Engineer: The target is a minor capsid protein, possibly just one domain of it. Its sequence: MDFMERLKDNINSLPDLPMKLTLGYLTAKDSLVLYALPGGQVIREYYDGVKDQSLNYEIGIKTKDQQKANATLWQIQTHLEQVEELISKDSSFQFQKLRVSNKPFLSDQDEQGFFIYLLDITADLTTLKK

The starting design is a 75-residue helical minibinder: NNLSPEELREEFSDLIARRFAEAAEEGENEAAEIGMKRAKRIYYELEDRGEALSPEEADRLVDEIIAEAKREAAQ

In silico complex, binder last:
């Protein structure tokens, strides 16, 4: 399903984002990433294999500028709260809504002086049988 | 094509993010959780050491992690 690609492209459409969001995990340098979390739920399953499900995702930012880390994730959260539609390019999902499950928070600070802030979101999707 | 260790780690990071997103989408939550934790640990160890896997090594490792995670989830 191409949901993560559509979400990545949607977030990267922000004009003032200080760095490009990539699919993957944080690097040793300044990075902004999107990845899936476990713990998703199938809410309903239909006889044709269509499912209503909630899937969990996390956006992480790593940088030495603590204010930038926090502000970037709040900018992303504010944007995502206004997203009403994400359209699959391969018809693998129908978007219902995004929910913020955890507002931006400081997760870690490493010995190199990097701050790691996280934003947790849940996507309510209808996924189509393939 | 000679990718740097950093570029190879970025490809591995993308690979594991995509493969475990697929597992979560298929409802294999326990196996996905086990596999994600192991894959993330290996990725961050590579980052810390400045090391990398070839694309073939990365694909094989991810397949092994998924297979092991499914076996552990079934126990």
């Amino acid at each position: 399903m191409d949901f993560m690609e559509r979400l990545k492209d949607n977030i990267n459409s922000l004009p003032d984002l200080p760095m490009k969001l990539t699919l993957g995990y944080l690097t040793a340098k300044d990075s902004l990433v999107l990845y899936a979390l476990p713990g998703g739920q199938v809410i309903r399953e239909y006889y044709d294999g269509v499912k209503d499900q909630s899937l969990n995702y996390e956006i992480g930012i790593k940088t030495k500028d603590q204010q930038k880390a926090n502000a970037t994730l709040w900018q992303i959260q504010t944007h995502l709260e206004q997203v009403e539609e994400l359209i699959s390019k391969d018809s693998s999902f129908q978007f219902q809504k995004l929910r913020v499950s955890n507002k931006p928070f400081l997760s870690d600070q490493d010995e190199q002086g990097f701050f790691i802030y996280l934003l947790d979101i849940t996507a309510d999707l209808t996924t189509l049988k393939k | 094509n000679n990718l740097s260790p950093e570029e190879l780690r970025e490809e591995f990071s993308d690979l594991i993010a995509r493969r475990f997103a697929e597992a979560a989408e298929e409802g294999e939550n326990e196996a996905a959780e086990i596999g994600m934790k192991r894959a993330k640990r290996i990725y961050y160890e590579l980052e810390d050491r400045g090391e990398a896997l070839s694309p073939e090594e990365a694909d094989r490792l991810v397949d092994e992690i998924i297979a092991e995670a499914k076996r552990e989830a079934a126990q």

What is the site like?

Analyst: It spans the target's L23–K29 loop, the strand and loop from Y35 to G40, strand residues including Q53 and L55, and the N-terminal M1, M4 and E5. The binder faces it with its first two helices. All structures and outcomes here come from computation, not measurement.

Engineer: Does R9→L + D14→E + E72→K strengthen the binder's hold?

Analyst: Yes, binding is predicted to strengthen, so this candidate becomes the parent sequence. In helix 1, D14 only grazes target L23 and G24, while the longer E14 packs against L23. Binder A17 and A21 gain contact with target Y25 and M4, though M36 loses target L37. Positions 9 and 72 make no steady contact, and no mutation can be credited alone.

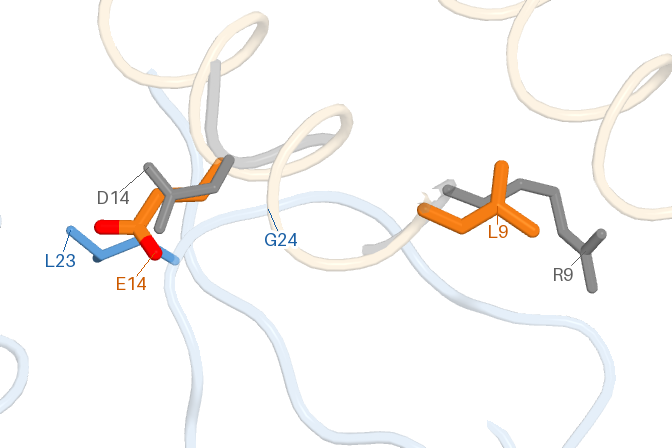
D14→E and R9→L near target L23 and G24, with old side chains gray, new ones orange and target residues blue. In every panel, a dashed line is a polar contact in that particular model; the text counts only contacts that most of the models share.

Engineer: How does S13→V + K40→V + Y43→Q affect recognition?

Analyst: Predicted recognition suffers badly. Valine lacks serine's hydroxyl, so position 13 trades a hydrogen bond to the target's Y25 backbone for packing on G24 and Y25. In helix 2, V40 still meets target Y25 and Q43 bonds to the L26 backbone, but binder E14 loses target L23. The missing serine bond may contribute.

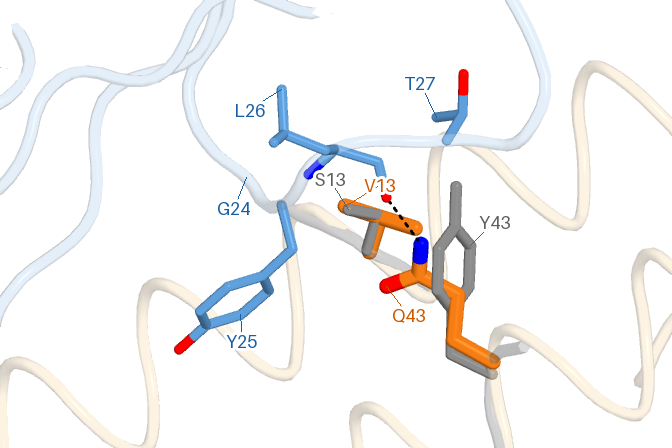
Y43→Q and S13→V beside target G24 to T27.

Engineer: What does A21→L + Y44→I do to the bound state?

Analyst: It is predicted to be greatly destabilised, with no reliable placement of the binder. A21 sits against target M4, where leucine may be too bulky. Y44 only brushes target Y25 and L26.

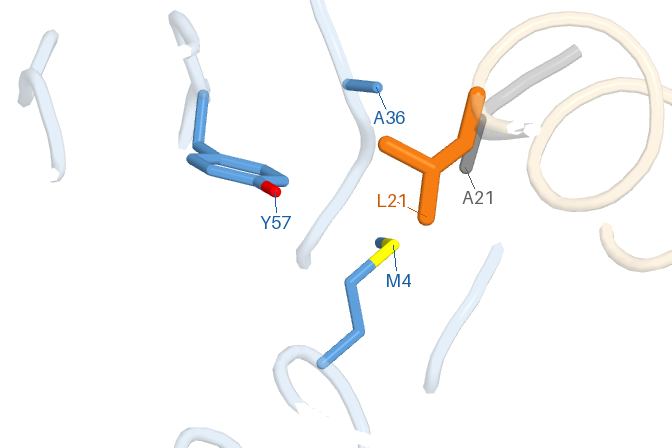
A21→L near target M4, A36 and Y57.

Engineer: Is A17→R + N29→P deleterious?

Analyst: Yes, severely in the prediction, and no convincing complex forms. Arginine may crowd target Y25, where A17 packs. Proline cannot reproduce N29's hydrogen bonds to the backbone of target G39 and G40.

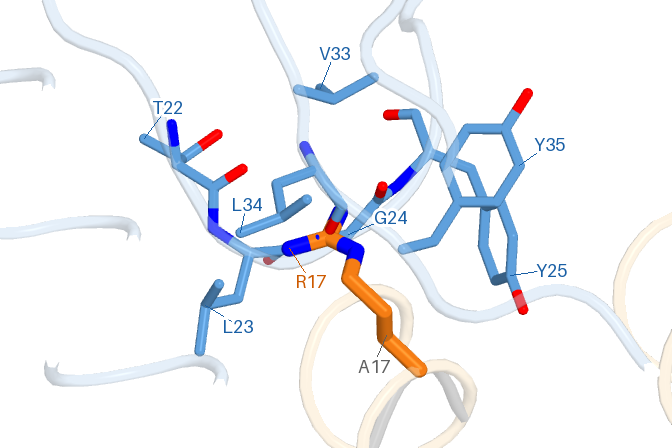
A17→R laid onto the parent's pose, near target Y25 and Y35.

Engineer: With E25→S + Y43→F, is the complex more or less stable?

Analyst: About equally stable, as modelled, so the parent stays. Position 25 swaps packing on target M1 for L55 and keeps its hydrogen bond to Q53, which uses the binder's backbone and so needs no glutamate. F43, like the tyrosine, touches the target's L26 and T27 only lightly.

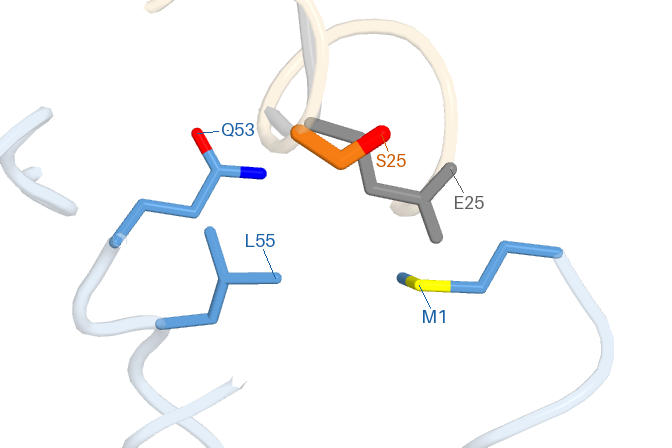
E25→S among target M1, Q53 and L55.

Engineer: Does E14→D + A21→K + Y43→L make a weaker binder?

Analyst: Yes, a far weaker one is predicted, with no dependable pose. Aspartate shortens the reach toward target L23, position 43 loses its ring, and lysine puts bulk and charge beside the target's hydrophobic M4.

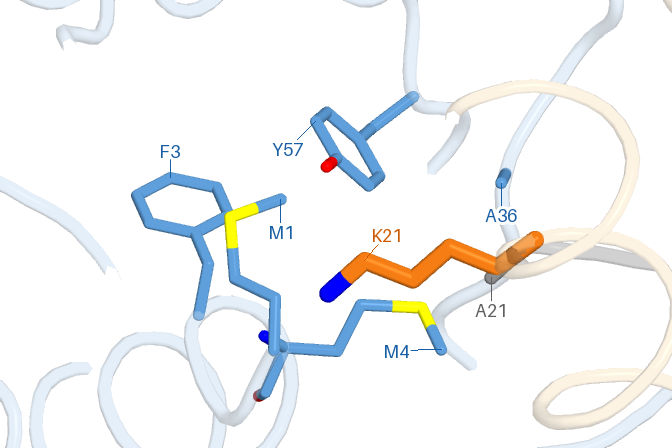
A21→K laid onto the parent's pose, near target M1, F3 and M4.

Engineer: Does E14→D + N29→L tighten the binder's grip?

Analyst: No, predicted binding gets much weaker and the placement is uncertain. Leucine has no polar group for the target's G39–G40 backbone. The starting design docks with D14, which makes the loss of N29 the likelier cause.

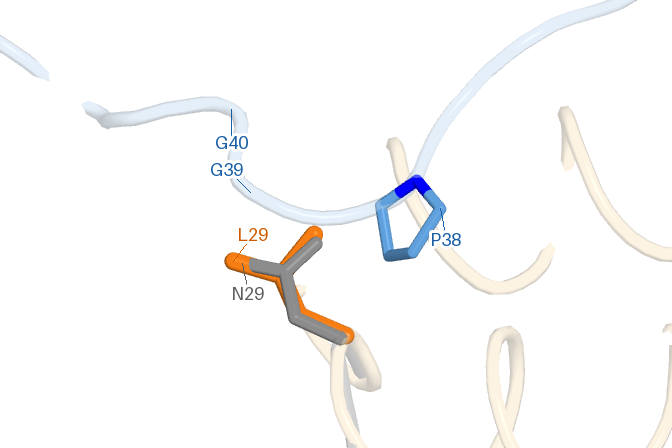
N29→L laid onto the parent's pose, beside target P38, G39 and G40.

Engineer: What is the effect of A21→V + M36→F + Y43→V on recognition?

Analyst: Recognition is expected to suffer greatly, with no credible docking. Branched valine may crowd target M4, and a rigid ring may fit target P38 less well than flexible M36. Position 43 also loses its ring, so the cause is unresolved.

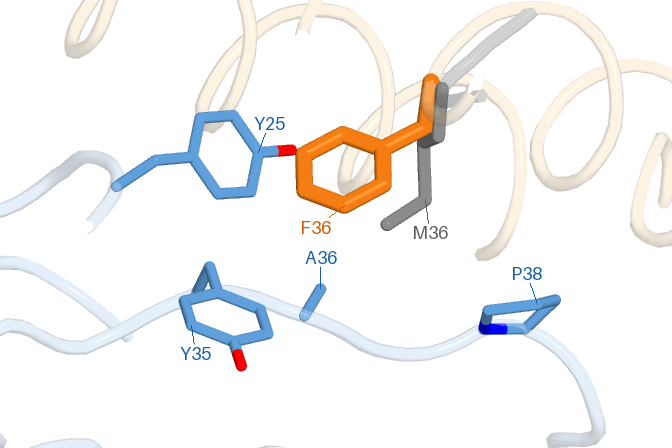
M36→F laid onto the parent's pose, near target Y25, A36 and P38.

Engineer: How would you characterise the bound state with S13→D + E14→D + E25→A?

Analyst: Heavily destabilised in the model, without a trustworthy pose. Aspartate cannot donate a hydrogen bond as S13 may to the target's Y25 backbone. The other mutations shorten side chains resting on target L23 and M1.

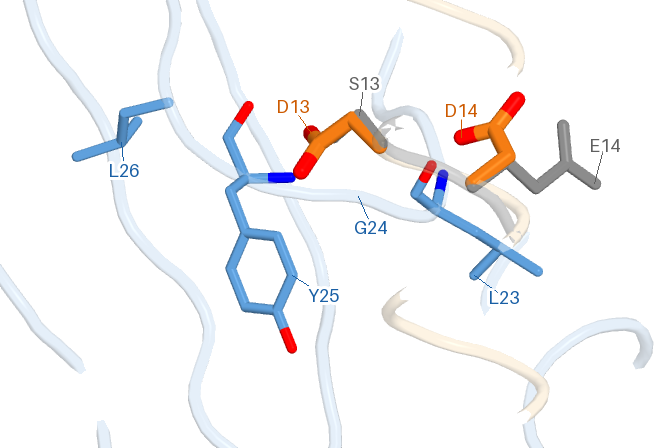
S13→D and E14→D laid onto the parent's pose, along target L23 to L26.

Engineer: Is E25→F + N29→D + Y43→D harmful to binding?

Analyst: Yes, the predicted harm is large, leaving the pose undefined. Aspartate matches N29's size but lacks its hydrogen-bond donor, which the target's G39–G40 backbone may need. A ring near target M1 and an acid near L26 could also cost something.

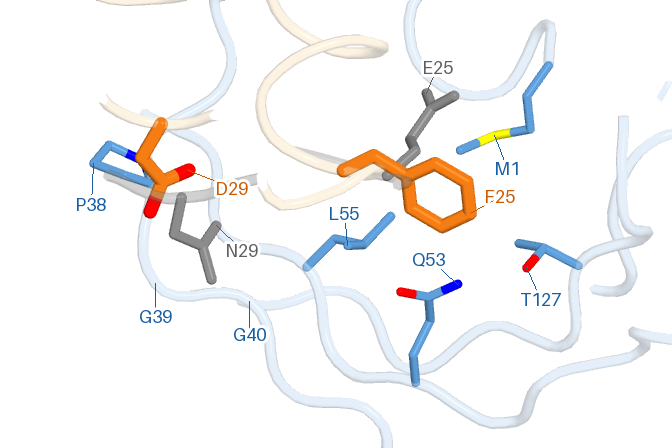
E25→F and N29→D near target M1, Q53 and P38 to G40.

Engineer: If E33→F + M36→L + K40→H go in, is the complex more or less stable?

Analyst: Much less stable by prediction, with no settled arrangement. Binder E33 and M36 rest on target P38, and K40 on target Y25. Rings and branches may fit worse than these flexible chains.

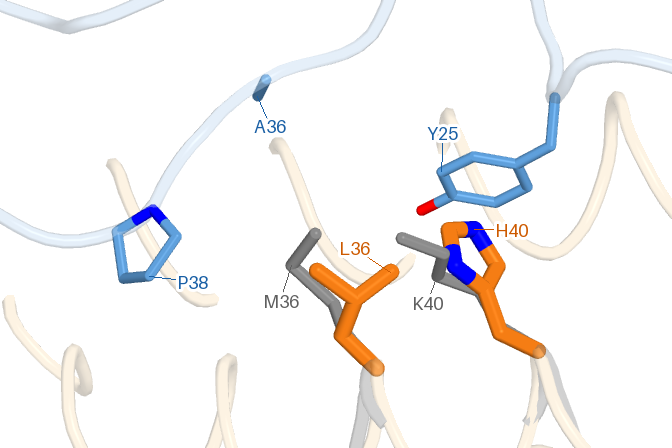
K40→H and M36→L laid onto the parent's pose, near target Y25, A36 and P38.

Engineer: Does I34→K + K40→N + Y44→F weaken the binder?

Analyst: Yes, predicted binding is far weaker. N40 still meets target Y25, and F44 packs more closely on target L26 and T27. However, binder N29 loses its bond to target G40, and E47 its packing on target T27. Position 34 makes no steady contact, so lysine there might disturb the binder's own fold.

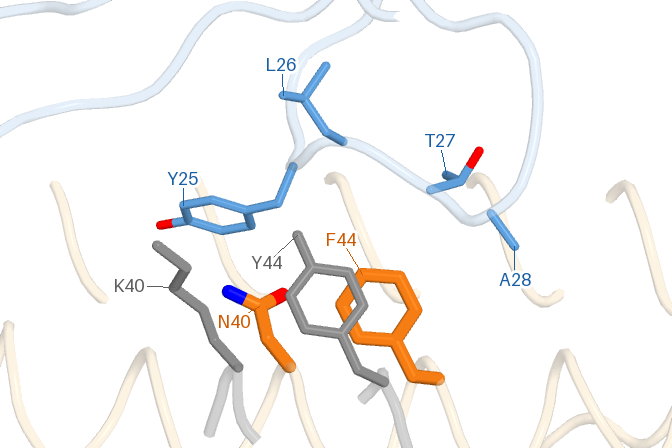
Y44→F and K40→N beside target Y25 to A28.

Engineer: Does E14→M + A17→R + E47→R strengthen the hold?

Analyst: No, the computed hold is much weaker, with no clear pose. Arginine at 17 again may crowd target Y25. The other mutations replace glutamates touching target L23 and T27–A28, so their share is unknown.

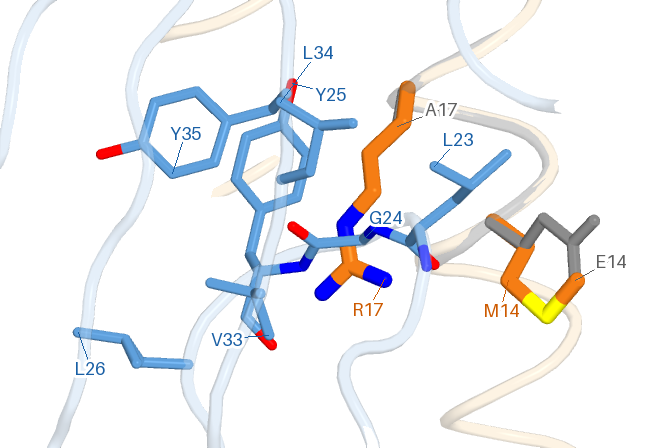
A17→R and E14→M laid onto the parent's pose, near target L23, Y25 and Y35.

Engineer: How does recognition respond to E28→L + E47→G + D59→E?

Analyst: Predicted recognition improves, and this becomes the parent sequence. Glycine gives up E47's packing on target T27 and A28 and its bond to the A28 backbone. Binder E14 also loses its packing on target L23, while Y43 gains a bond to the target's Y25 backbone. Loop position 28 and helix 3 position 59 make no steady contact. The contacts do not readily explain the gain.

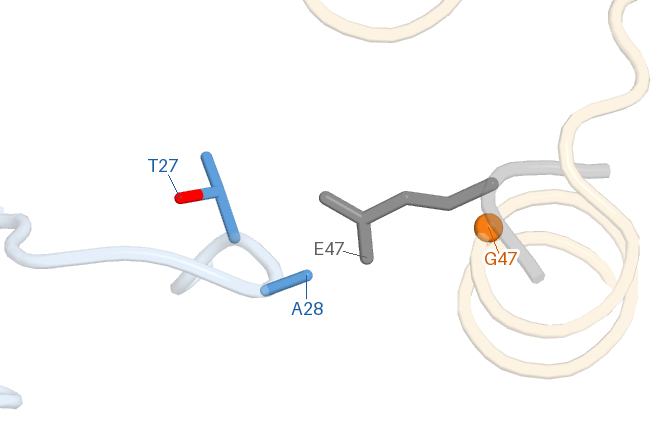
E47→G beside target T27 and A28.

Engineer: What impact does A24→I + E33→K have on the bound state?

Analyst: It is predicted to be stabilised, giving a new parent sequence. In helix 1, A24 hardly reaches the target, whereas isoleucine packs against target A36, L37 and P38. K33 rests on P38 as the glutamate does. Filling that hydrophobic patch plausibly helps, though neither mutation is tested alone.

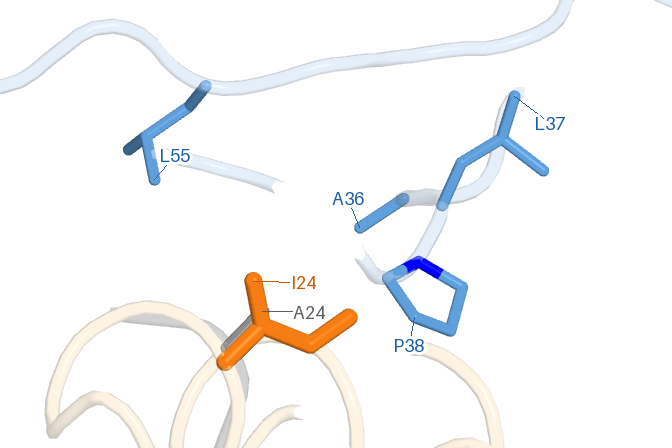
A24→I among target A36, L37, P38 and L55.

Engineer: Is E6→K + S13→Q + E14→Q deleterious?

Analyst: Yes, strongly so in the prediction. Reversing the charge at position 6 removes the salt bridge to target K29. Q13 keeps the bond to the target's Y25 backbone, and Q14 only skims L23. Binder M36 and Y44 gain contacts, but A17, R18 and E25 lose interactions with target Y25, E5 and Q53, suggesting that helix 1 shifts.

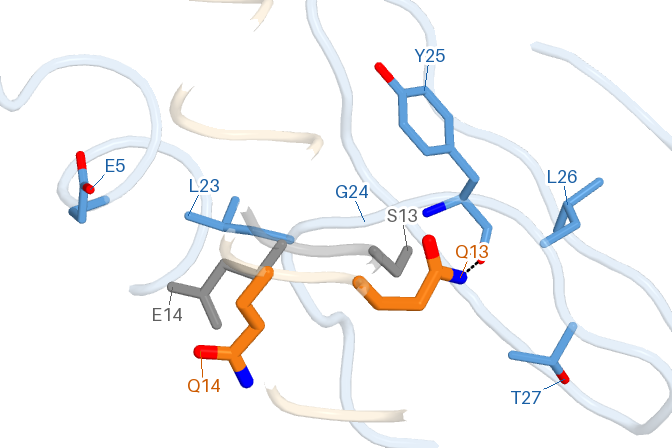
S13→Q and E14→Q near target E5 and L23 to T27.

Engineer: Which design comes out best overall?

Analyst: The one carrying R9→L + D14→E + A24→I + E28→L + E33→K + E47→G + D59→E + E72→K, predicted to bind far better than the start, with a confidently modelled interface: NNLSPEELLEEFSELIARRFAEAIEEGLNEAAKIGMKRAKRIYYELGDRGEALSPEEAERLVDEIIAEAKRKAAQ

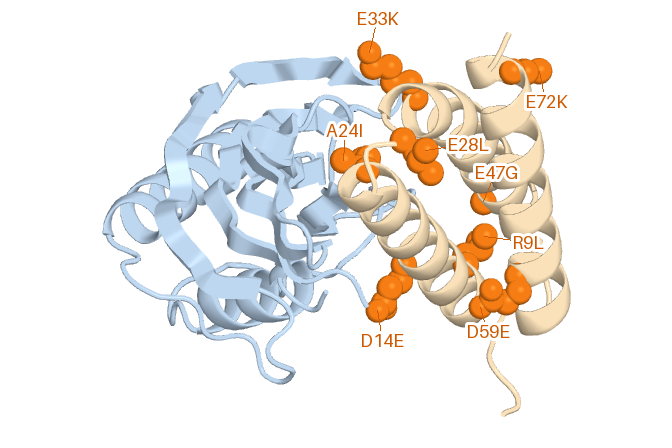
The final complex, with the target pale blue, the binder pale orange and side chains that differ from the start as orange spheres.

Engineer: What does this target want from a binder?

Analyst: The predictions favor surrounding target Y25 with binder I16, A17, K40 and Y43, and hydrogen bonding to the target's loop backbones through S13, Y43 and N29. They favor small alanines at 17 and 21, a larger hydrophobic residue at 24, and flexible chains at 33 and 36 against target P38. Binder E6 and R18 supply opposite charges for target K29 and E5. Serine at 25 with phenylalanine at 43 appears tolerated, and E47's contacts look dispensable.

Since the mutations come in groups, the cautions are inferences: avoid enlarging positions 17 and 21, replacing S13 or N29, removing the ring at 43, or reversing the charge at 6.